Engineer: The target is a Roadblock/LAMTOR2 domain-containing protein from Bdelloidea: MAFREVEGLLDRILALENVSGYVCMNPTGVPIRTTFDDEYTTKLVTQLHPFLERIKRTANHIGLKSVNELRLKTQKCEFLIRTDKECSFIVVQRQKKTKIETED

The starting antibody Fv, numbered sequentially along each chain, is: VH: QVQLQESGPGLVKPSETLSLTCTVSGYSIDPGFSYGWIRQPPGKGLEWIGSIYHSGKTYYNPSLKTRVTISVDTSKNQFSLKLSSVTAADTAVYYCARSIGTKIIRLKYYSIRITIWGQGTMVTVSS VL: QSALTQPPSASGSPGQSVTISCTGTSSDIGRYNAVSWYQQHPGKAPKLMIYEVSKRPSGVPDRFSGSKSGNTASLTVSGLQAEDEADYYCSSYAGNKRLVFGGGTKLTVL

Co-folded model of the target and the binder:
């Protein structure tokens, strides 16, 4: 996928209502592009890159050739991690808050 | 679907502190956005006041920096503005806003855009 | 005083094209490709029309376009319609997570 096509896709992803942002990182876990501040970007890549590498090793040991996509759902948000040969990107999605905020 | 709503007193006396709160609904305040304040004096243009990130880090307009405090309360899903020592020149419509920033690290490229605005609240500074 | 310079007014007839300029410095518009344009109707909050010089958010008609050359950005509104009558503000990233705005341009549709 050409660089401009990837940039266009990321812009469309940011337009989705439930998306908080993304980080793109190279194969060694160095961030390339981010919509988060520096502190959160560093936190994401330093924690999720080694985790993704472990999952790739686990998949290989089970006999799977590659890991194309990883989803981590938590109570507050979901991480979608997609991997390409040149980079990986982490998209953070938030749970919607309905119009029901506080009862008072 | 994300909405921002300003609240606070519409009238403030000179030399006192203007205090506004912005309530965020639809989604939680999160690390992917910055939250900020813009004002517009009657019949005049827009002026950026400052922004705060989920971490609590703040950035202010240098012309207002000595009088401005912006804070965030993630548990209440709110962020706030305090502007001290107000004068008639601080009379304006105050907007809260949510912004998206993008950084390309190798190119040292930055962009910030305001994607969601509150309704605006008029604050008059008068005796 | 605004950090970015816009003409105070612009006008055109229905169906015509109008271009609004926004001039800054080598430290903002010239340095970053981070110009945004906001439309504001009377009594309403501004609305994002263009970001990152030339990108349109979803829902903004393609008759709104943006460009820049050197330290000057431009908003072009083609096929003018009555609802385009509004105030238009440019903004730019100015380093240190700061935003600056232009003084605004009142667009009149004749």
């Amino acid at each position: 996928m050409a660089f401009r096509e990837v940039e266009g896709l990321l812009d469309r992803i940011l337009a989705l209502e439930n998306v908080s942002g993304y980080v793109c990182m190279n194969p060694t876990g160095v961030p390339i592009r981010t919509t988060f501040d520096d502190e959160y970007t560093t936190k994401l890549v330093t924690q999720l890159h080694p985790f993704l590498e472990r999952i790739k090793r686990t998949a290989n040991h089970i006999g799977l050739k590659s890991v194309n996509e990883l989803r981590l759902k938590t109570q507050k948000c979901e991480f979608l991690i997609r991997t390409d040969k040149e980079c990986s990107f982490i998209v953070v999605q938030r749970q919607k808050k309905t119009k029901i905020e506080t009862e008072d | 679907q994300v909405q921002l709503q300003e609240s606070g007193p519409g009238l403030v006396k000179p030399s006192e502190t203007l205090s506004l709160t912005c309530t965020v609904s639809g989604y939680s305040i999160d690390p992917g956005f910055s939250y900020g304040w813009i004002r517009q004096p009657p019949g005049k243009g827009l002026e950026w006041i400052g922004s705060i990130y989920h971490s609590g880090k703040t950035y202010y307009n240098p012309s207002l920096k000595t009088r401005v405090t912006i804070s965030v309360d993630t548990s209440k899903n709110q962020f706030s503005l305090k502007l001290s020592s107000v004068t008639a020149a601080d009379t304006a419509v105050y907007y809260c806003a949510r912004s998206i920033g993008t950084k390309i690290i190798r190119l040292k490229y930055y962009s910030i855009r305001i994607t969601i605005w509150g309704q605006g609240t008029m604050v008059t500074v008068s005796s | 005083q605004s950090a970015l310079t816009q003409p105070p007014s612009a006008s055109g007839s229905p169906g015509q094209s109008v271009t609004i300029s926004c001039t800054g410095t080598s430290s903002d518009i010239g340095r970053y490709n981070a110009v945004s344009w906001y439309q504001q109707h009377p009594g309403k909050a501004p609305k994002l029309m263009i970001y990152e010089v030339s990108k349109r958010p979803s829902g903004v008609p393609d008759r709104f376009s943006g460009s820049k050359s050197g330290n000057t950005a431009s908003l072009t509104v083609s096929g003018l319609q009555a609802e385009d009558e509004a105030d238009y503000y440019c903004s730019s990233y100015a380093g240190n997570k700061r935003l600056v705005f232009g003084g605004g341009t009142k667009l009149t549709v004749l």

Analyst: Every structure and outcome here is a computed view of the interface, not a laboratory measurement.

Engineer: Is heavy-chain Y27D+G32H+S55N+T102H likely to harm binding? Y27 in CDR-H1 rests against target E17, N18, Q95 and K96. G32 grazes target S20, T35 and F36, S55 grazes D37 and E39, and T102 grazes Y22 and R33 to T35.

Analyst: Yes, it is predicted to be very harmful, so the start remains our reference. No reliable bound arrangement emerges, and the blame cannot be pinned on any one change.

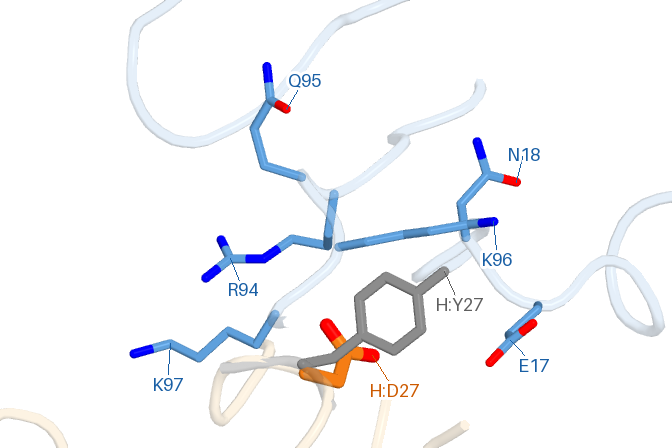
Heavy-chain Y27D overlaid on the reference pose near target E17, N18 and R94 to K97, with the old side chain gray, the new one orange and target residues blue. Throughout, dashed lines are the polar contacts of just the one model drawn; the text goes by what most predictions agree on, which may be fewer bonds.

Engineer: Tell me if heavy-chain G32F compromises binding. This CDR-H1 glycine only brushes target S20, T35 and F36.

Analyst: Yes, predicted binding is compromised. The ring reaches target S20, F36, Y40, C77 and V92, but heavy-chain Y27 leaves target E17 and N18, and heavy-chain Q1 loses its hydrogen bond to E17. Filling this space may displace the loop.

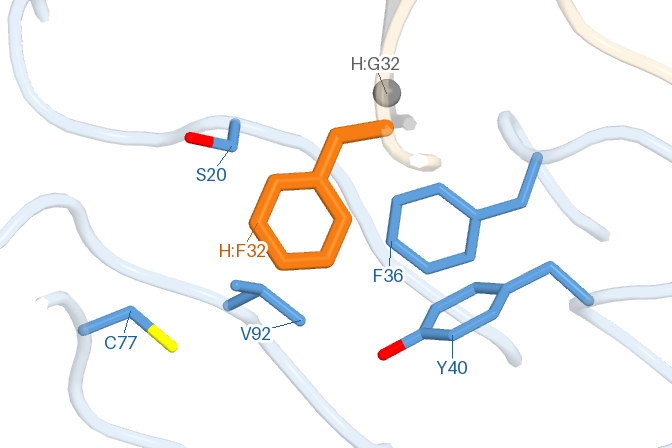
Heavy-chain G32F with target S20, F36, Y40, C77 and V92.

Engineer: How does heavy-chain I104W affect recognition? The isoleucine, in CDR-H3, lies against target R33.

Analyst: Predicted recognition is essentially the same, and the reference stands. Tryptophan also lies against R33, so the larger ring seems to do the same job.

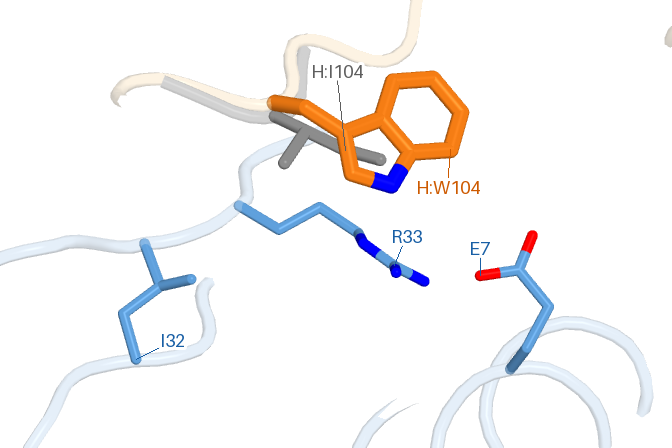
Heavy-chain I104W with target E7, I32 and R33.

Engineer: Would heavy-chain G32M, at the glycine skimming target S20, T35 and F36, tighten or loosen the grip?

Analyst: Loosen it greatly, in the prediction, leaving no dependable pose. Even a flexible side chain appears hard to accommodate here.

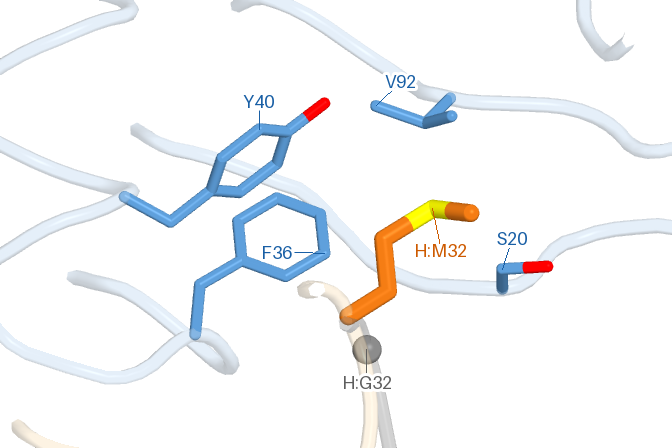
Heavy-chain G32M with target S20, F36, Y40 and V92.

Engineer: What does heavy-chain G32S, a smaller addition at the same spot, do to affinity?

Analyst: It lowers predicted affinity. Serine meets target S20 and F36, and heavy-chain Y27 gains a hydrogen bond to S20, but the same E17 and N18 contacts disappear as with phenylalanine. The loop probably needs glycine's compactness or its backbone freedom.

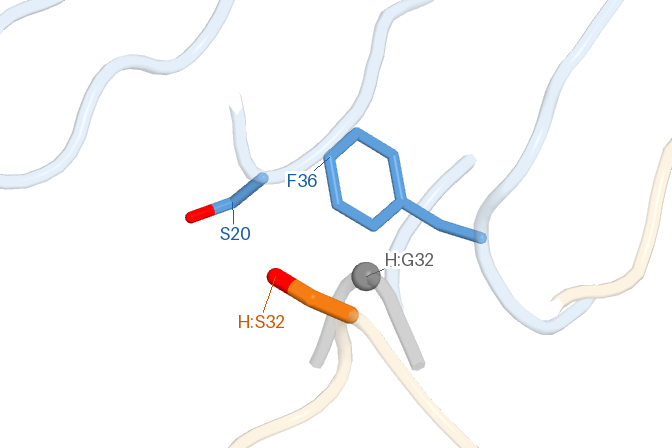
Heavy-chain G32S with target S20 and F36.

Engineer: Is heavy-chain Y27L+S28T+S55R+I100L likely to be harmful? Y27 sits against target E17, N18, Q95 and K96. S28 lightly touches target R94 and K97, S55 is near D37 and E39, and I100 is near L14.

Analyst: Yes, the expected harm is large. L27 contacts target N18 and R94, T28 has no stable partner, R55 pairs with target E39, and L100 meets L14 and T35. Losing the tyrosine's broad surface could outweigh these gains, but no design isolates that change.

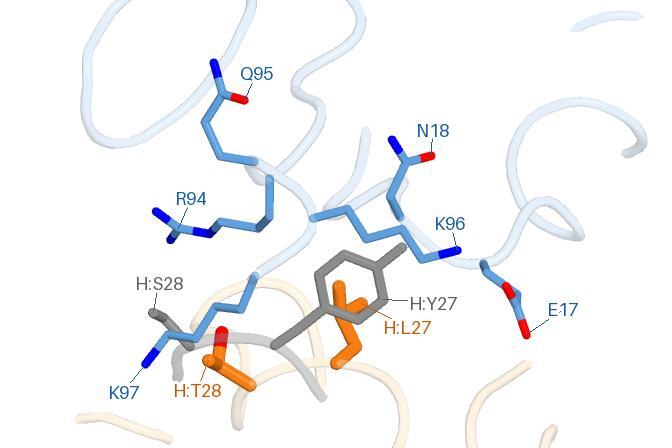
Heavy-chain Y27L+S28T with target E17, N18 and R94 to K97.

Engineer: Tell me if heavy-chain I105W compromises binding. This CDR-H3 residue lies on target P31 and I32, with a backbone hydrogen bond to I32.

Analyst: It doesn't; predicted binding strengthens, and this becomes the reference. Tryptophan keeps those interactions and extends across target R33 and T34. Covering more of that strand likely explains the gain.

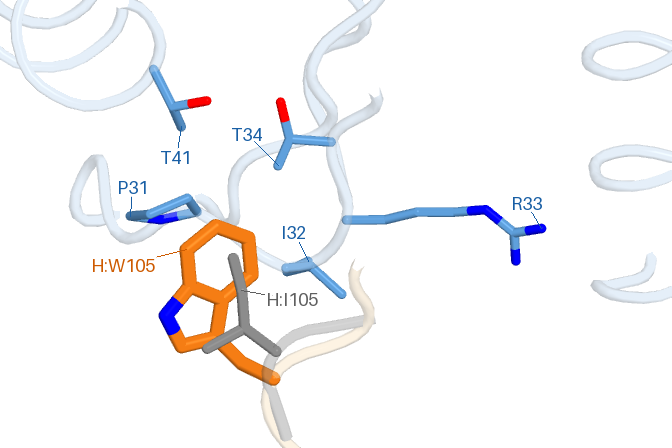
Heavy-chain I105W with target P31, I32, R33, T34 and T41.

Engineer: Help me understand how heavy-chain S28D+P31V+H54R+R113F affects recognition. P31 rests on target Y40, R113 brushes target L14, and S28 and H54 have no consistent contact.

Analyst: Predicted recognition suffers. V31 still meets Y40, D28 only skims target K76, and F113 finds no partner. R54 puts a positive charge near K76, a possible repulsion, though the individual effects cannot be separated.

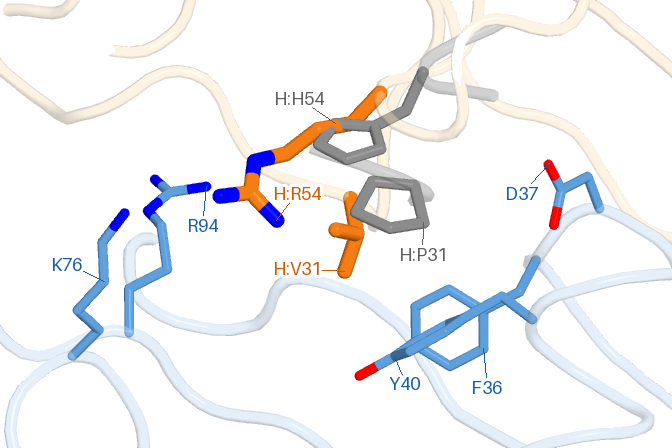
Heavy-chain P31V+H54R with target F36, D37, Y40, K76 and R94.

Engineer: Would heavy-chain K103S tighten or loosen the grip? This CDR-H3 lysine forms a salt bridge with target D38 and a backbone hydrogen bond with target T34.

Analyst: The modelled grip loosens sharply. The backbone bond survives, but the salt bridge goes, as do the contact of heavy-chain W105 with target R33 and the pairing of heavy-chain D30 with target R94. The lysine may anchor the loop.

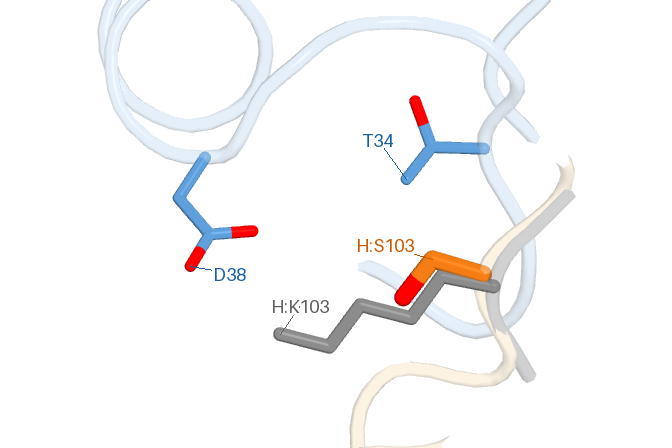
Heavy-chain K103S with target T34 and D38.

Engineer: What does heavy-chain K103L do to affinity, putting a hydrophobic side chain in place of target D38's partner?

Analyst: Predicted affinity falls steeply. Leucine keeps the backbone bond and nestles against target T34, but cannot pair with D38, and heavy-chain W105 again leaves target R33. Packing apparently cannot replace the charge.

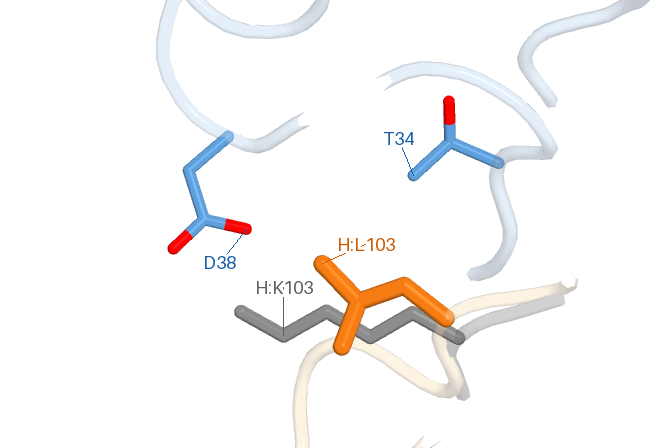
Heavy-chain K103L with target T34 and D38.

Engineer: Is heavy-chain K103Y, which offers a hydroxyl in place of that lysine's charge, likely to be harmful?

Analyst: Yes, severely so in the prediction. Tyrosine holds only the backbone bond to target T34, with the same losses at D38 and R33. Small, aliphatic and aromatic replacements all fare badly, which points to the charge pair.

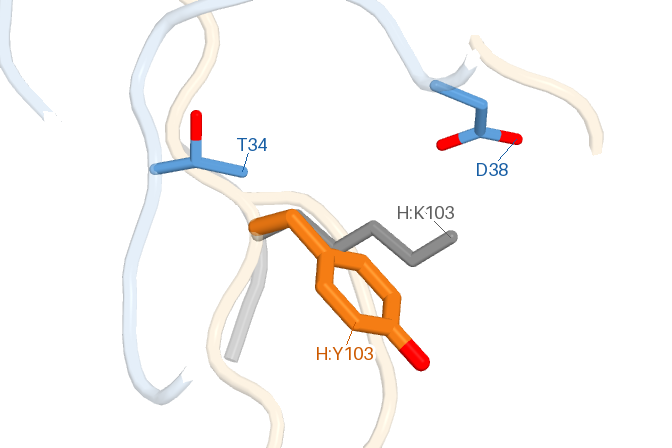
Heavy-chain K103Y with target T34 and D38.

Engineer: Tell me if heavy-chain G101T compromises binding. This CDR-H3 glycine just skims target T34 and T35.

Analyst: Yes, computed binding is weaker. Threonine touches them no more firmly. Heavy-chain R113 gains a salt bridge to target D11, but heavy-chain P31, Y53 and W105 lose target Y40, D37 and R33, respectively. Threonine's branching next to the backbone may shift the loop.

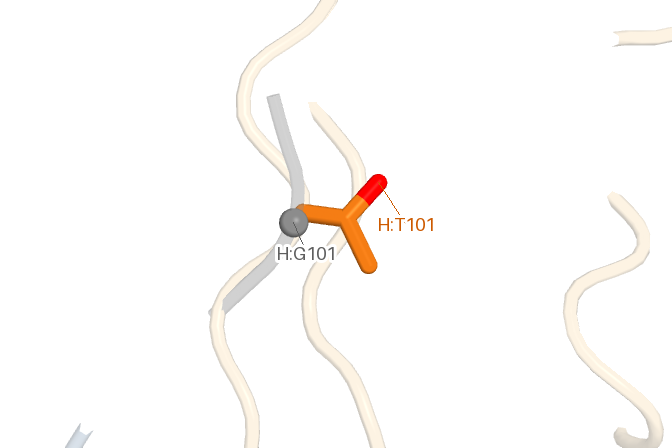
Heavy-chain G101T, with no target residue close enough to be drawn.

Engineer: What is the effect of light-chain K55N on recognition? This CDR-L2 lysine forms salt bridges with target E7 and D11.

Analyst: Recognition is predicted to suffer. Asparagine makes no lasting contact, so those helix acids lose a positive partner that probably also offsets the nearby negative charge of light-chain E52.

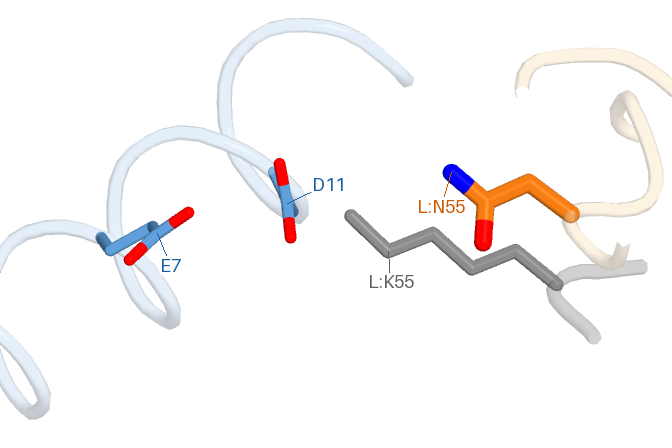
Light-chain K55N with target E7 and D11.

Engineer: Would heavy-chain I100R tighten or loosen the grip? In the reference, this CDR-H3 isoleucine has no persistent target contact.

Analyst: Tighten it, by prediction, so I100R joins I105W in the reference. Arginine lies along target L14 and hydrogen-bonds to the backbone of V19 and S20. Its length and hydrogen-bond donors seem well suited to reaching backbone carbonyls.

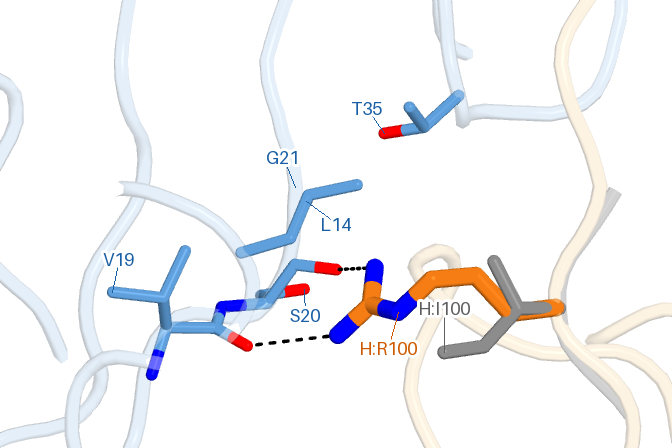
Heavy-chain I100R with target L14, V19, S20, G21 and T35.

Engineer: What does heavy-chain T102D do to affinity? The threonine, also in CDR-H3, makes glancing contact with target Y22, R33, T34 and T35.

Analyst: It lowers predicted affinity, despite a new hydrogen bond to Y22 and a salt bridge with R33. The contacts don't explain this, though stripping water from the carboxylate might cost more than those bonds return.

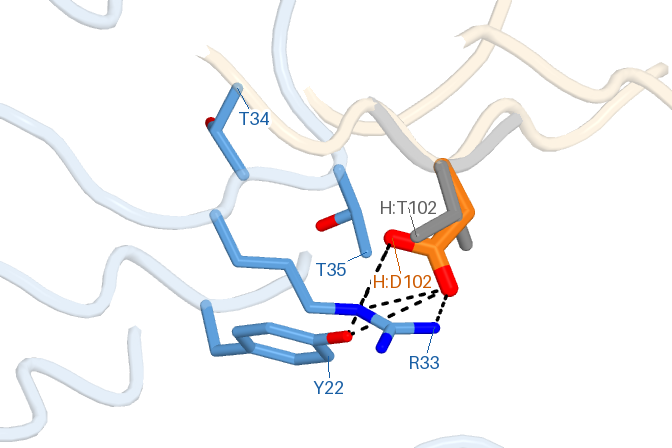
Heavy-chain T102D with target Y22, R33, T34 and T35.

Engineer: Is heavy-chain H54E+G101H+W105I+Y109D likely to be harmful? H54 and Y109 have no regular partners, G101 skims target T34 and T35, and W105 covers target P31 to T34.

Analyst: No, it is predicted to be beneficial, and all these changes enter the reference. E54 and D109 stay clear of the target, and H101 only brushes T34 and T35. I105 keeps P31, I32 and the backbone bond but gives up R33 and T34. The contacts leave the gain unexplained, and no single change can be credited.

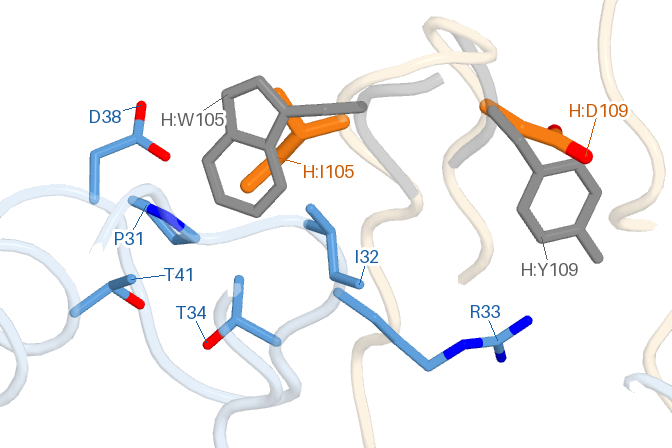
Heavy-chain W105I+Y109D with target P31 to T34, D38 and T41.

Engineer: Tell me if heavy-chain F33L+R100I+H101R+S111G compromises binding. F33 grazes target V19 and S20, and H101 grazes T34 and T35. R100 now hydrogen-bonds to the backbone of target L14, V19 and S20, while S111 has no stable contact.

Analyst: Yes, predicted binding is badly compromised. L33 meets target S20 and F36, R101 engages F36, D37 and D38, and G111 remains free. However, I100 only rests on L14, and heavy-chain D30 loses its hydrogen bond to S20. Losing the arginine's backbone bonds is a plausible cause, given the gain from I100R alone, but the other changes may contribute.

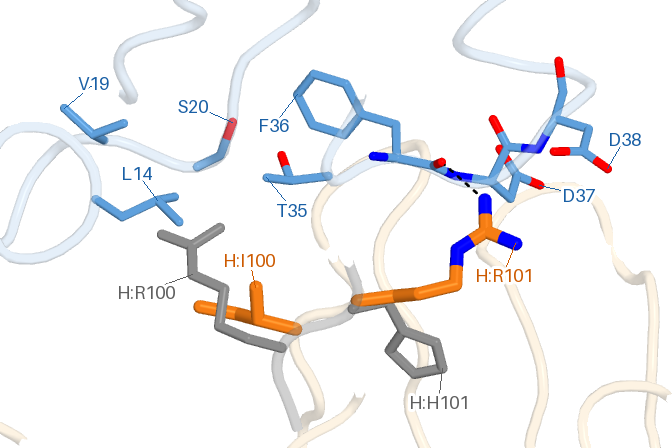
Heavy-chain R100I+H101R with target L14, V19, S20 and T35 to D38.

Engineer: Which design is best overall?

Analyst: The one carrying heavy-chain H54E+I100R+G101H+Y109D, with position 105 back at isoleucine. It is predicted to bind far better than the start, with a confidently modelled interface: VH: QVQLQESGPGLVKPSETLSLTCTVSGYSIDPGFSYGWIRQPPGKGLEWIGSIYESGKTYYNPSLKTRVTISVDTSKNQFSLKLSSVTAADTAVYYCARSRHTKIIRLKDYSIRITIWGQGTMVTVSS VL: QSALTQPPSASGSPGQSVTISCTGTSSDIGRYNAVSWYQQHPGKAPKLMIYEVSKRPSGVPDRFSGSKSGNTASLTVSGLQAEDEADYYCSSYAGNKRLVFGGGTKLTVL

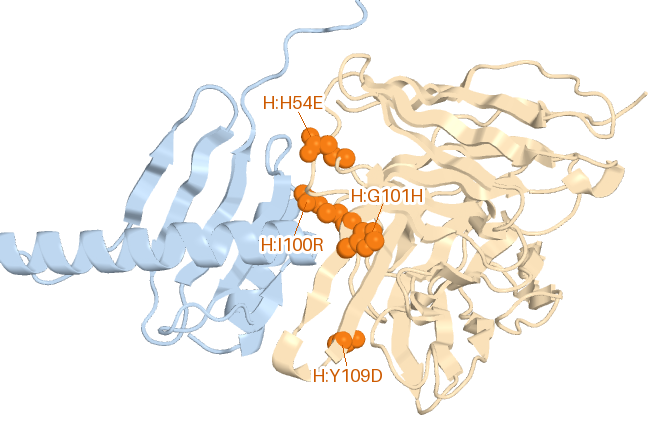
The whole final complex, with the target pale blue, the binder pale orange and side chains that differ from the start as orange spheres.

Engineer: What does this target want from a binder?

Analyst: The predictions favor positive side chains at specific sites: heavy-chain K103 for target D38, light-chain K55 for target E7 and D11, and heavy-chain R100 for the backbone at target L14, V19 and S20. CDR-H3 pairs its backbone with target I32 and T34 and lays hydrophobic side chains along that strand. Isoleucine or tryptophan serves at heavy-chain 104 and 105, with tryptophan ahead at 105 when changed alone.

The best model also keeps heavy-chain Y27 on target N18 and R94, D30 on target S20 and R94, P31 on target Y40, and Y53 on target D37, though none of these is changed in isolation.

The predictions argue against replacing heavy-chain G32, neutralizing either lysine, or placing threonine at heavy-chain 101 or aspartate at 102. They favor preserving the existing anchors over adding contacts that disturb them.